# Shaping a minibinder against an FAD-binding oxidoreductase

The target, an FAD-binding oxidoreductase from Verrucomicrobiaceae, or possibly one domain of it: MSPASPSSLPVLIVGGGLAGTAVAWQCWARSVPFLVVDPGEAETTSRVAAGLVTPITGQRLKVSWRLEELLPEARAFYQRMEEQVGGTFYHPSPMVRLFSNERELKFWGLRREEADIQRWADTTSPDASVDASVFHNELGGFGQPDAAWLDTVTYLAASKEFFSAKGCWHTGAFKDDELDVSQEAVKWQGNVYAAVVLCRGAEERHDSRFFPWLQWDCARGVIADVRADYREHRMVQRGGWMQPRGDDGIYRAGSTYEFDFTRSLEESTEELRGKLQVLLKVPFEILSSQTGIRPIVKRQQLIVGRHPVHERVLILNGLGSKGVLRAPFFSRMLVEHVLDGAPIEAEVDVRANG

The starting design, a 90-residue minibinder: MKELLDELKEEGDDEELEEIRKEVDKDYRKMQYMRGQLQELVKEEKDKGNSEEAEEFKKLFDKFFKKADKVFDEIYEEYFKDEYEDELEF

Predicted complex (target, then binder):
Amino acid sequence: MSPASPSSLPVLIVGGGLAGTAVAWQCWARSVPFLVVDPGEAETTSRVAAGLVTPITGQRLKVSWRLEELLPEARAFYQRMEEQVGGTFYHPSPMVRLFSNERELKFWGLRREEADIQRWADTTSPDASVDASVFHNELGGFGQPDAAWLDTVTYLAASKEFFSAKGCWHTGAFKDDELDVSQEAVKWQGNVYAAVVLCRGAEERHDSRFFPWLQWDCARGVIADVRADYREHRMVQRGGWMQPRGDDGIYRAGSTYEFDFTRSLEESTEELRGKLQVLLKVPFEILSSQTGIRPIVKRQQLIVGRHPVHERVLILNGLGSKGVLRAPFFSRMLVEHVLDGAPIEAEVDVRANG
Amino acid sequence: MKELLDELKEEGDDEELEEIRKEVDKDYRKMQYMRGQLQELVKEEKDKGNSEEAEEFKKLFDKFFKKADKVFDEIYEEYFKDEYEDELEF
């Protein structure tokens, strides 16, 4: 079935974060009519996130899942969006990863000889060559020259402004019970749509009408603006991380990984302060902090596809901390599925069984 | 399974562990998809007026899926947790 036919019923996209904005851009590129619905809140997970793309990731120091496919597409996607809206928000930015404990160093010993690690890690430079008067570097580290970050606030604001000017953006609340789904169409607030794409991030975990069987492992994280008087143009990670945002001594820093959502902002910020104290040897000042919730579906890299019964209901979610890297590729997969009947890969298919 | 996974982990055979993880993930996803289908069937039967029968059926499959979830939780916690989480990024 092709709900977004040339006969012009639009696609309803619920959520204007990284997932929904990417779906909107894919619809735009295919000349598919759509409407994004987003409540317009200033502090959301996508806007709090630092937007990091790190080729080698995790405690076991592995190349990020499907990096070879996902990274070139993400780069091209954001570059096209910069051209489309006349902005700058995707920033290639090297990262230095410093080992924070002996377990990481042990895994590095295992990983450093692997061909995929050698492709993405800088193992021939002096151990990240950080200033040892500024950073703790007792165990060494490695460089990640292909790391990057997306200025998510700028990207999302520019995208919203562009779509608003085209009549494709509605700031407002969405409630599941307003949606009338049938074999023929989706109806919402008196208008008719070919399909609805749910891109609500972690909010989908609360009383989901369409996907109540999904198991969530959402994790809260704190990110801060930090003043510190040092000069380093690379992002530096040792447990926590410091991300330069300019040359004014202000950095983004993160993060925590919290399952107790009743913790106060102050408690989370103090945990982050502790992480930064083992990263930095120099004084720093936390100027402000915010929290976001990583939308994590248990045992899924992400989820995409059609509801198993309601064919006109689709989802892109579960991007966790990797939305910048993953949203471009999988939003394209979703839109190609909707328009062209292209398959959804089994590993990520919300219906997936093999 | 655990004995094989223990041997592969001890030997540092990440490639074979990755292949097993993919198969375990496939089984887990099939289970969750089936759960979704059964939940929709329960809803459909309640709409037909068979609420008592639908609720009894739901209790049975919920018990089954809870036990199955526990098995997967143990395997993932022991062997595969790091493959899905990146505590350093946000």

At the outset, the binder's second helix lies against target W213, K298 to Q300, P308, V309 and the stretch from E347 to G354. Its third helix also meets target R299, then runs into an acidic tail near target R60, K62, Y257 and K322. All structures and binding effects here are computed, not measured. Each variant is compared with the baseline, the best design up to that point.

## 1. D82W

As for D to W at position 82, in the third helix, the binder is predicted to bind about as well as before. The aspartate rests against target R60 and forms a salt bridge with target R103. Tryptophan keeps the R60 contact but gives up the bridge, which suggests that this charge pair is dispensable or that the ring makes up for it. The baseline stays.

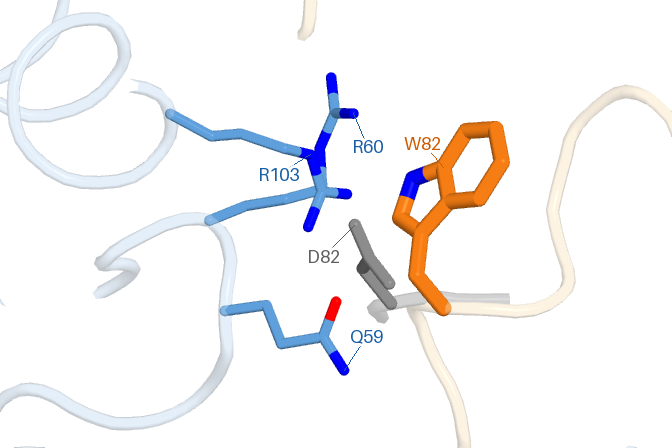
D82W beside target Q59, R60 and R103, with the old side chain in gray, the new one in orange and target residues in blue. These views use one predicted model apiece and draw its polar contacts as dashes; only those that persist from model to model count as bonds in the text.

## 2. Y76M

Changing Y to M at position 76 gives a variant that seems, in the model, to bind less strongly than the baseline. This third-helix tyrosine lies against target R299, and with methionine the binder cannot be placed reliably. A flat aromatic ring is a good partner for arginine, and a flexible thioether is probably a poor substitute. Tyrosine stays.

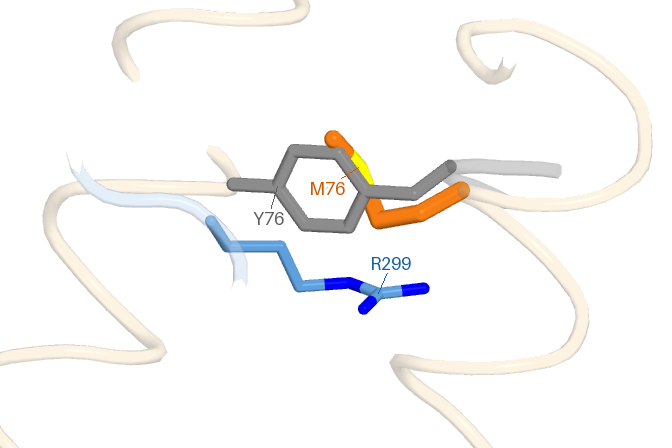
Y76M with target R299.

## 3. R29K

Bearing R to K at position 29, the binder is expected to bind less strongly. From the second helix, the arginine touches target Q300, E347 and A352 and hydrogen-bonds to the E347 backbone. The lysine variant yields no trustworthy model of the complex. Since the charge is unchanged, the guanidinium's reach and hydrogen-bonding geometry are probably what count. Arginine is retained.

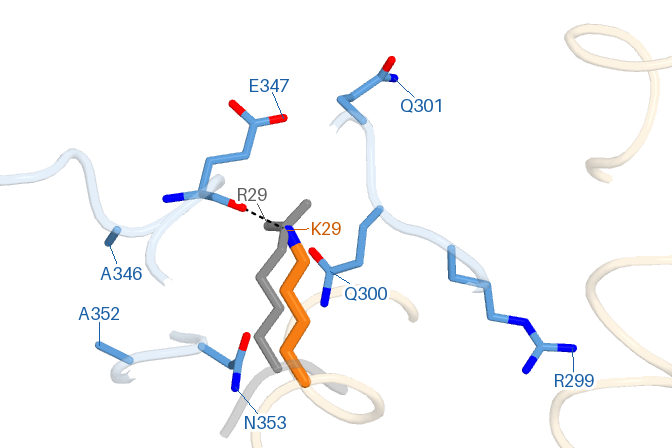
R29K among target R299, Q300, Q301, E347 and A352.

## 4. L88Q

With L to Q at position 88, late in the third helix, predicted binding ends up about the same. Leucine contacts target Q237 and G239 and makes a backbone hydrogen bond to target W241. Glutamine loses Q237 but preserves the rest, so a hydrophobic side chain appears unnecessary in this pose. The mutation is not carried forward.

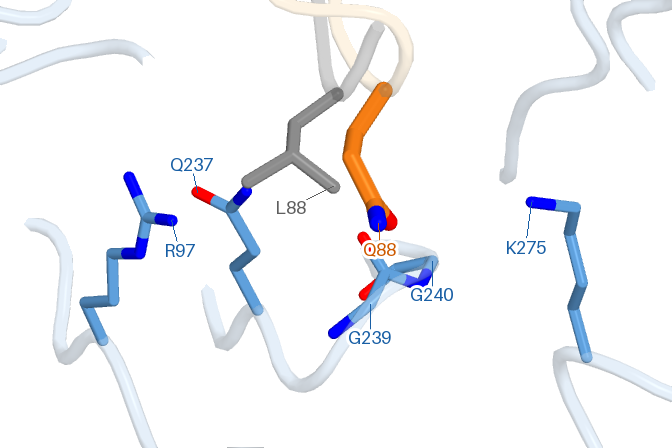
L88Q near target Q237, G239 and G240.

## 5. F90N

The variant with F to N at position 90 appears, by computation, to bind more strongly than the baseline. The terminal phenylalanine nestles among target T45, G221, I223, S255, G292 and R294, with a main-chain hydrogen bond to target A50. Asparagine only grazes target T57, G58, Q237, S321 and K322, and the binder shifts, gaining contacts from its Q32 to target Q215 and its Y33 to target A352 while losing others, notably at target W213.

The local contacts do not explain the gain. Possibly burying the phenylalanine holds the rest of the binder in a less favorable position. This variant becomes the baseline.

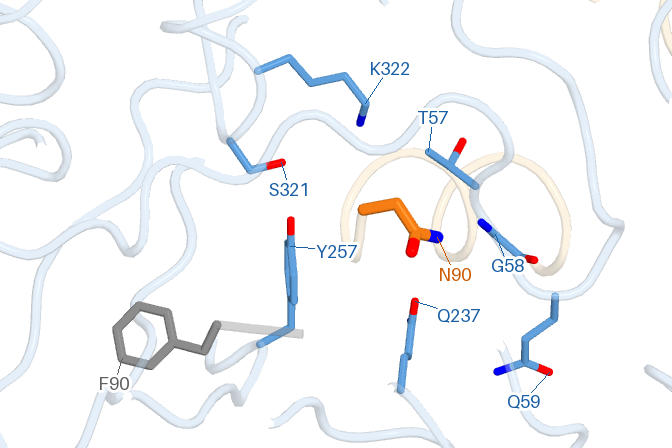
F90N near target T57, G58, Q237, S321 and K322, with the old binder laid onto the new pose.

## 6. Q37L

Carrying Q to L at position 37, the binder is predicted to hold the target more tightly. The glutamine, on the second helix, has no persistent partner, whereas leucine settles against target P308. Proline's ring offers a nonpolar surface, and covering it with an aliphatic side chain plausibly accounts for the improvement. Leucine joins the baseline.

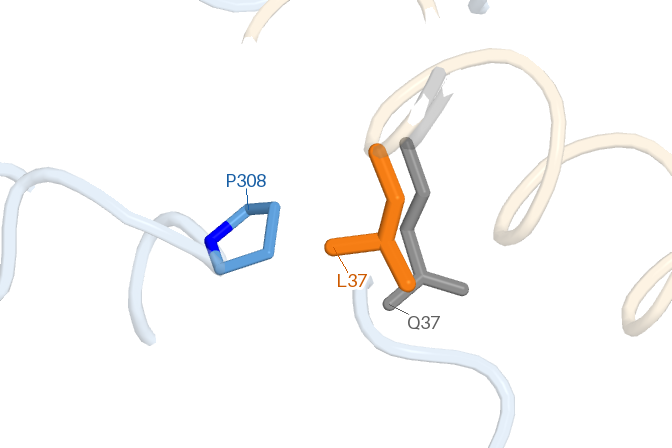
Q37L with target P308.

## 7. E89G

As for E to G at position 89, near the end of the third helix, modelled binding gets worse. The glutamate makes no lasting contact in this baseline, and glycine merely brushes target Q59. The pose moves, however, and binder Y28 loses target K298, although contacts form elsewhere. Glycine's flexibility may unsettle the end of the helix. Glutamate stays.

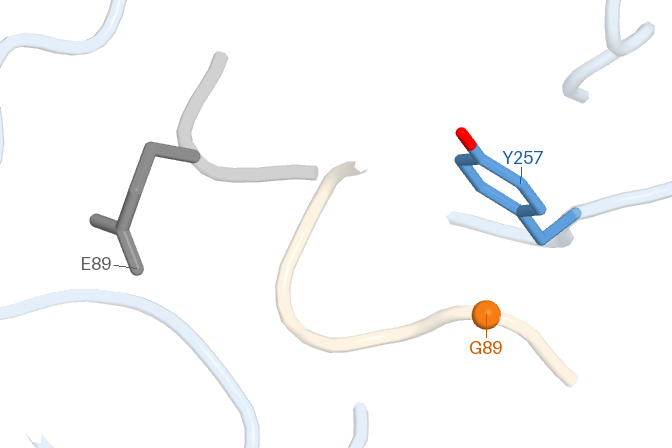
E89G near target Y257, with the old binder laid onto the new pose.

## 8. D86M

It seems from the prediction that D to M at position 86 weakens binding. This third-helix aspartate sits against target G58, while methionine contacts target Q59 instead. A short, acidic side chain may fit this loop, with target R60 close by, better than a long nonpolar one. The baseline is unchanged.

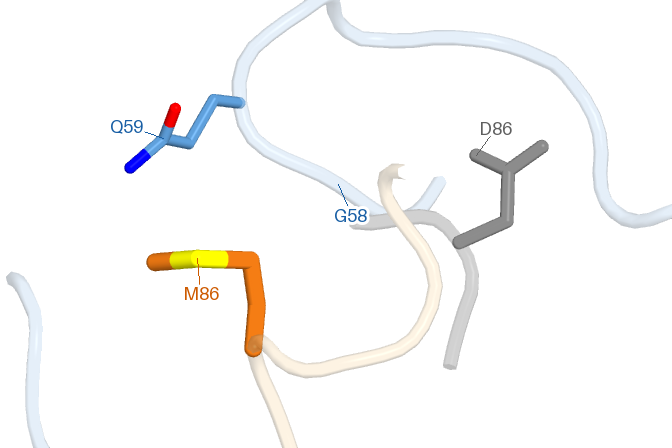
D86M beside target G58 and Q59, with the old binder laid onto the new pose.

## 9. F72E

With F to E at position 72, the binder is computed to bind less strongly. The phenylalanine, in the third helix, hardly reaches target R299. Glutamate makes both a salt bridge and a backbone hydrogen bond with it, and binder D25 pairs with the same arginine, but binder Y28 loses target K298. The added charge pairs apparently do not repay that loss, or the ring may support the binder's own fold. Phenylalanine is kept.

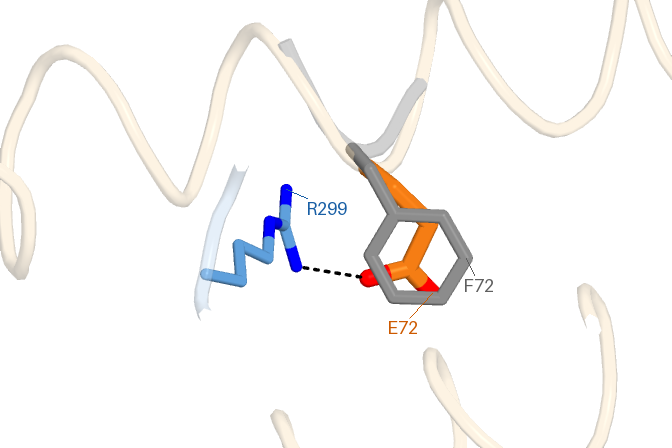
F72E with target R299.

## 10. Q39I

As for Q to I at position 39, in the second helix, the binder is expected to bind better. In the current baseline the glutamine touches target W213. Isoleucine covers both W213 and its neighbor P212, and binder E40 gains a hydrogen bond to target H307. A branched hydrocarbon likely suits these nonpolar rings better than an amide does. The mutation is carried forward.

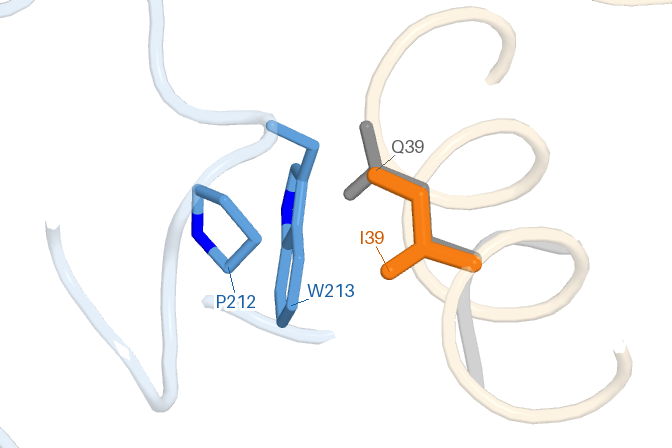
Q39I beside target P212 and W213.

## 11. Y28W

The variant with Y to W at position 28 is predicted to bind more strongly than the baseline. This second-helix tyrosine lies on target K298 and R299. Tryptophan keeps both, extends to target Q215 and hydrogen-bonds to the K298 backbone. Binder Q32 also gains hydrogen bonds to target W213 and Q215, though binder D73 loses its salt bridge with K298. The indole's wider face and NH donor probably explain the benefit. Tryptophan enters the baseline.

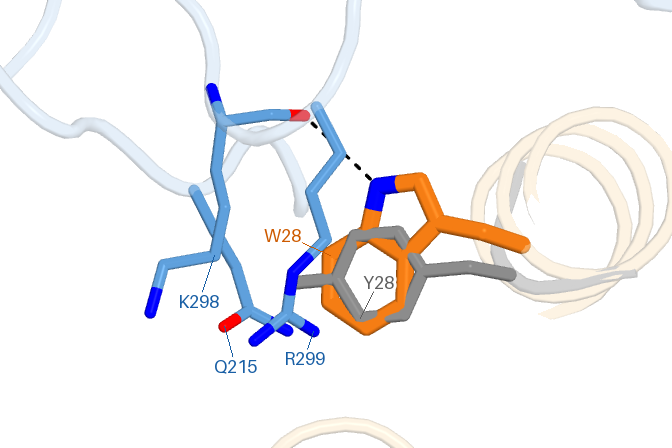
Y28W among target Q215, K298 and R299.

## 12. Y76S

Bearing Y to S at position 76, the binder shows weaker predicted binding. Serine hydrogen-bonds to target R299 where tyrosine lay against it. Other contacts rearrange, with binder R29 losing its hydrogen bond to target E347 and binder Y84 its bond to target D217. Taken with methionine, this suggests that R299 favors the ring over either a flexible chain or a small hydroxyl. Tyrosine stays again.

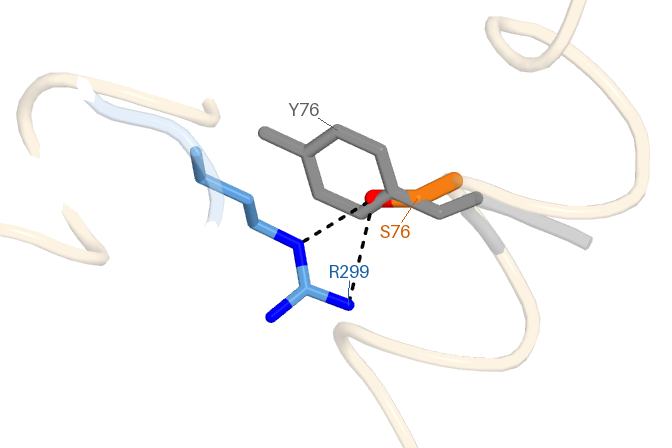
Y76S with target R299.

## 13. E89Y

With E to Y at position 89, the binder ends up about level with the baseline in predicted binding. By now the glutamate rests on target Y257. Tyrosine does likewise and adds a backbone hydrogen bond to target K322, to no clear advantage. Set beside glycine, this implies that having a side chain matters more here than its charge. Glutamate remains.

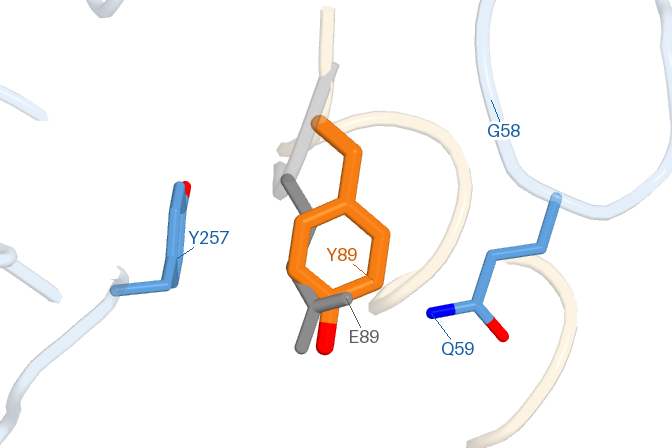
E89Y near target G58, Q59 and Y257.

## 14. M34Q

Changing M to Q at position 34 seems to leave computed binding about where it was. Although this position is on the second helix, neither side chain engages the target consistently, which fits the neutral result. Methionine is retained.

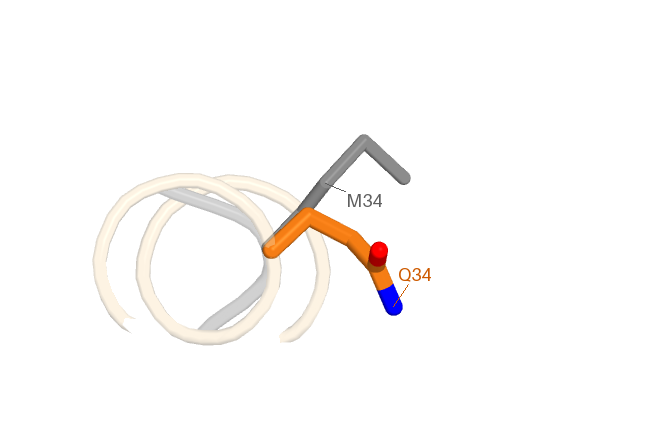
M34Q, with no target residue close enough to be drawn.

## What the predictions favor

The best design combines F90N, Q37L, Q39I and Y28W. Its modelled interface is confident, and it is predicted to bind far better than the starting design.

The final sequence: MKELLDELKEEGDDEELEEIRKEVDKDWRKMQYMRGLLIELVKEEKDKGNSEEAEEFKKLFDKFFKKADKVFDEIYEEYFKDEYEDELEN

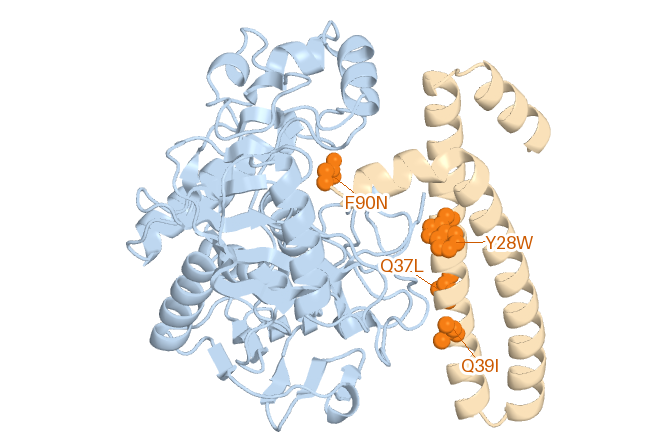
The whole final complex, with the target pale blue, the binder pale orange and the side chains that differ from the start as orange spheres.

The predictions favor a second helix with tryptophan at 28 against target Q215, K298 and R299, arginine at 29 reaching the target E347 backbone, and aliphatic side chains at 37 and 39 covering target P308, P212 and W213. On the third helix they favor tyrosine at 76 against target R299, phenylalanine at 72, and aspartate at 86 beside the target loop from G58 to R60. At the terminus, a small polar asparagine is preferred to a buried phenylalanine.

Binder positions 34, 82, 88 and 89 each tolerate a very different side chain, though glycine at 89 is disfavored. Also best avoided are lysine at 29, methionine at 86, and trading the rings at 72 or 76 away, even for a new salt bridge or hydrogen bond to target R299.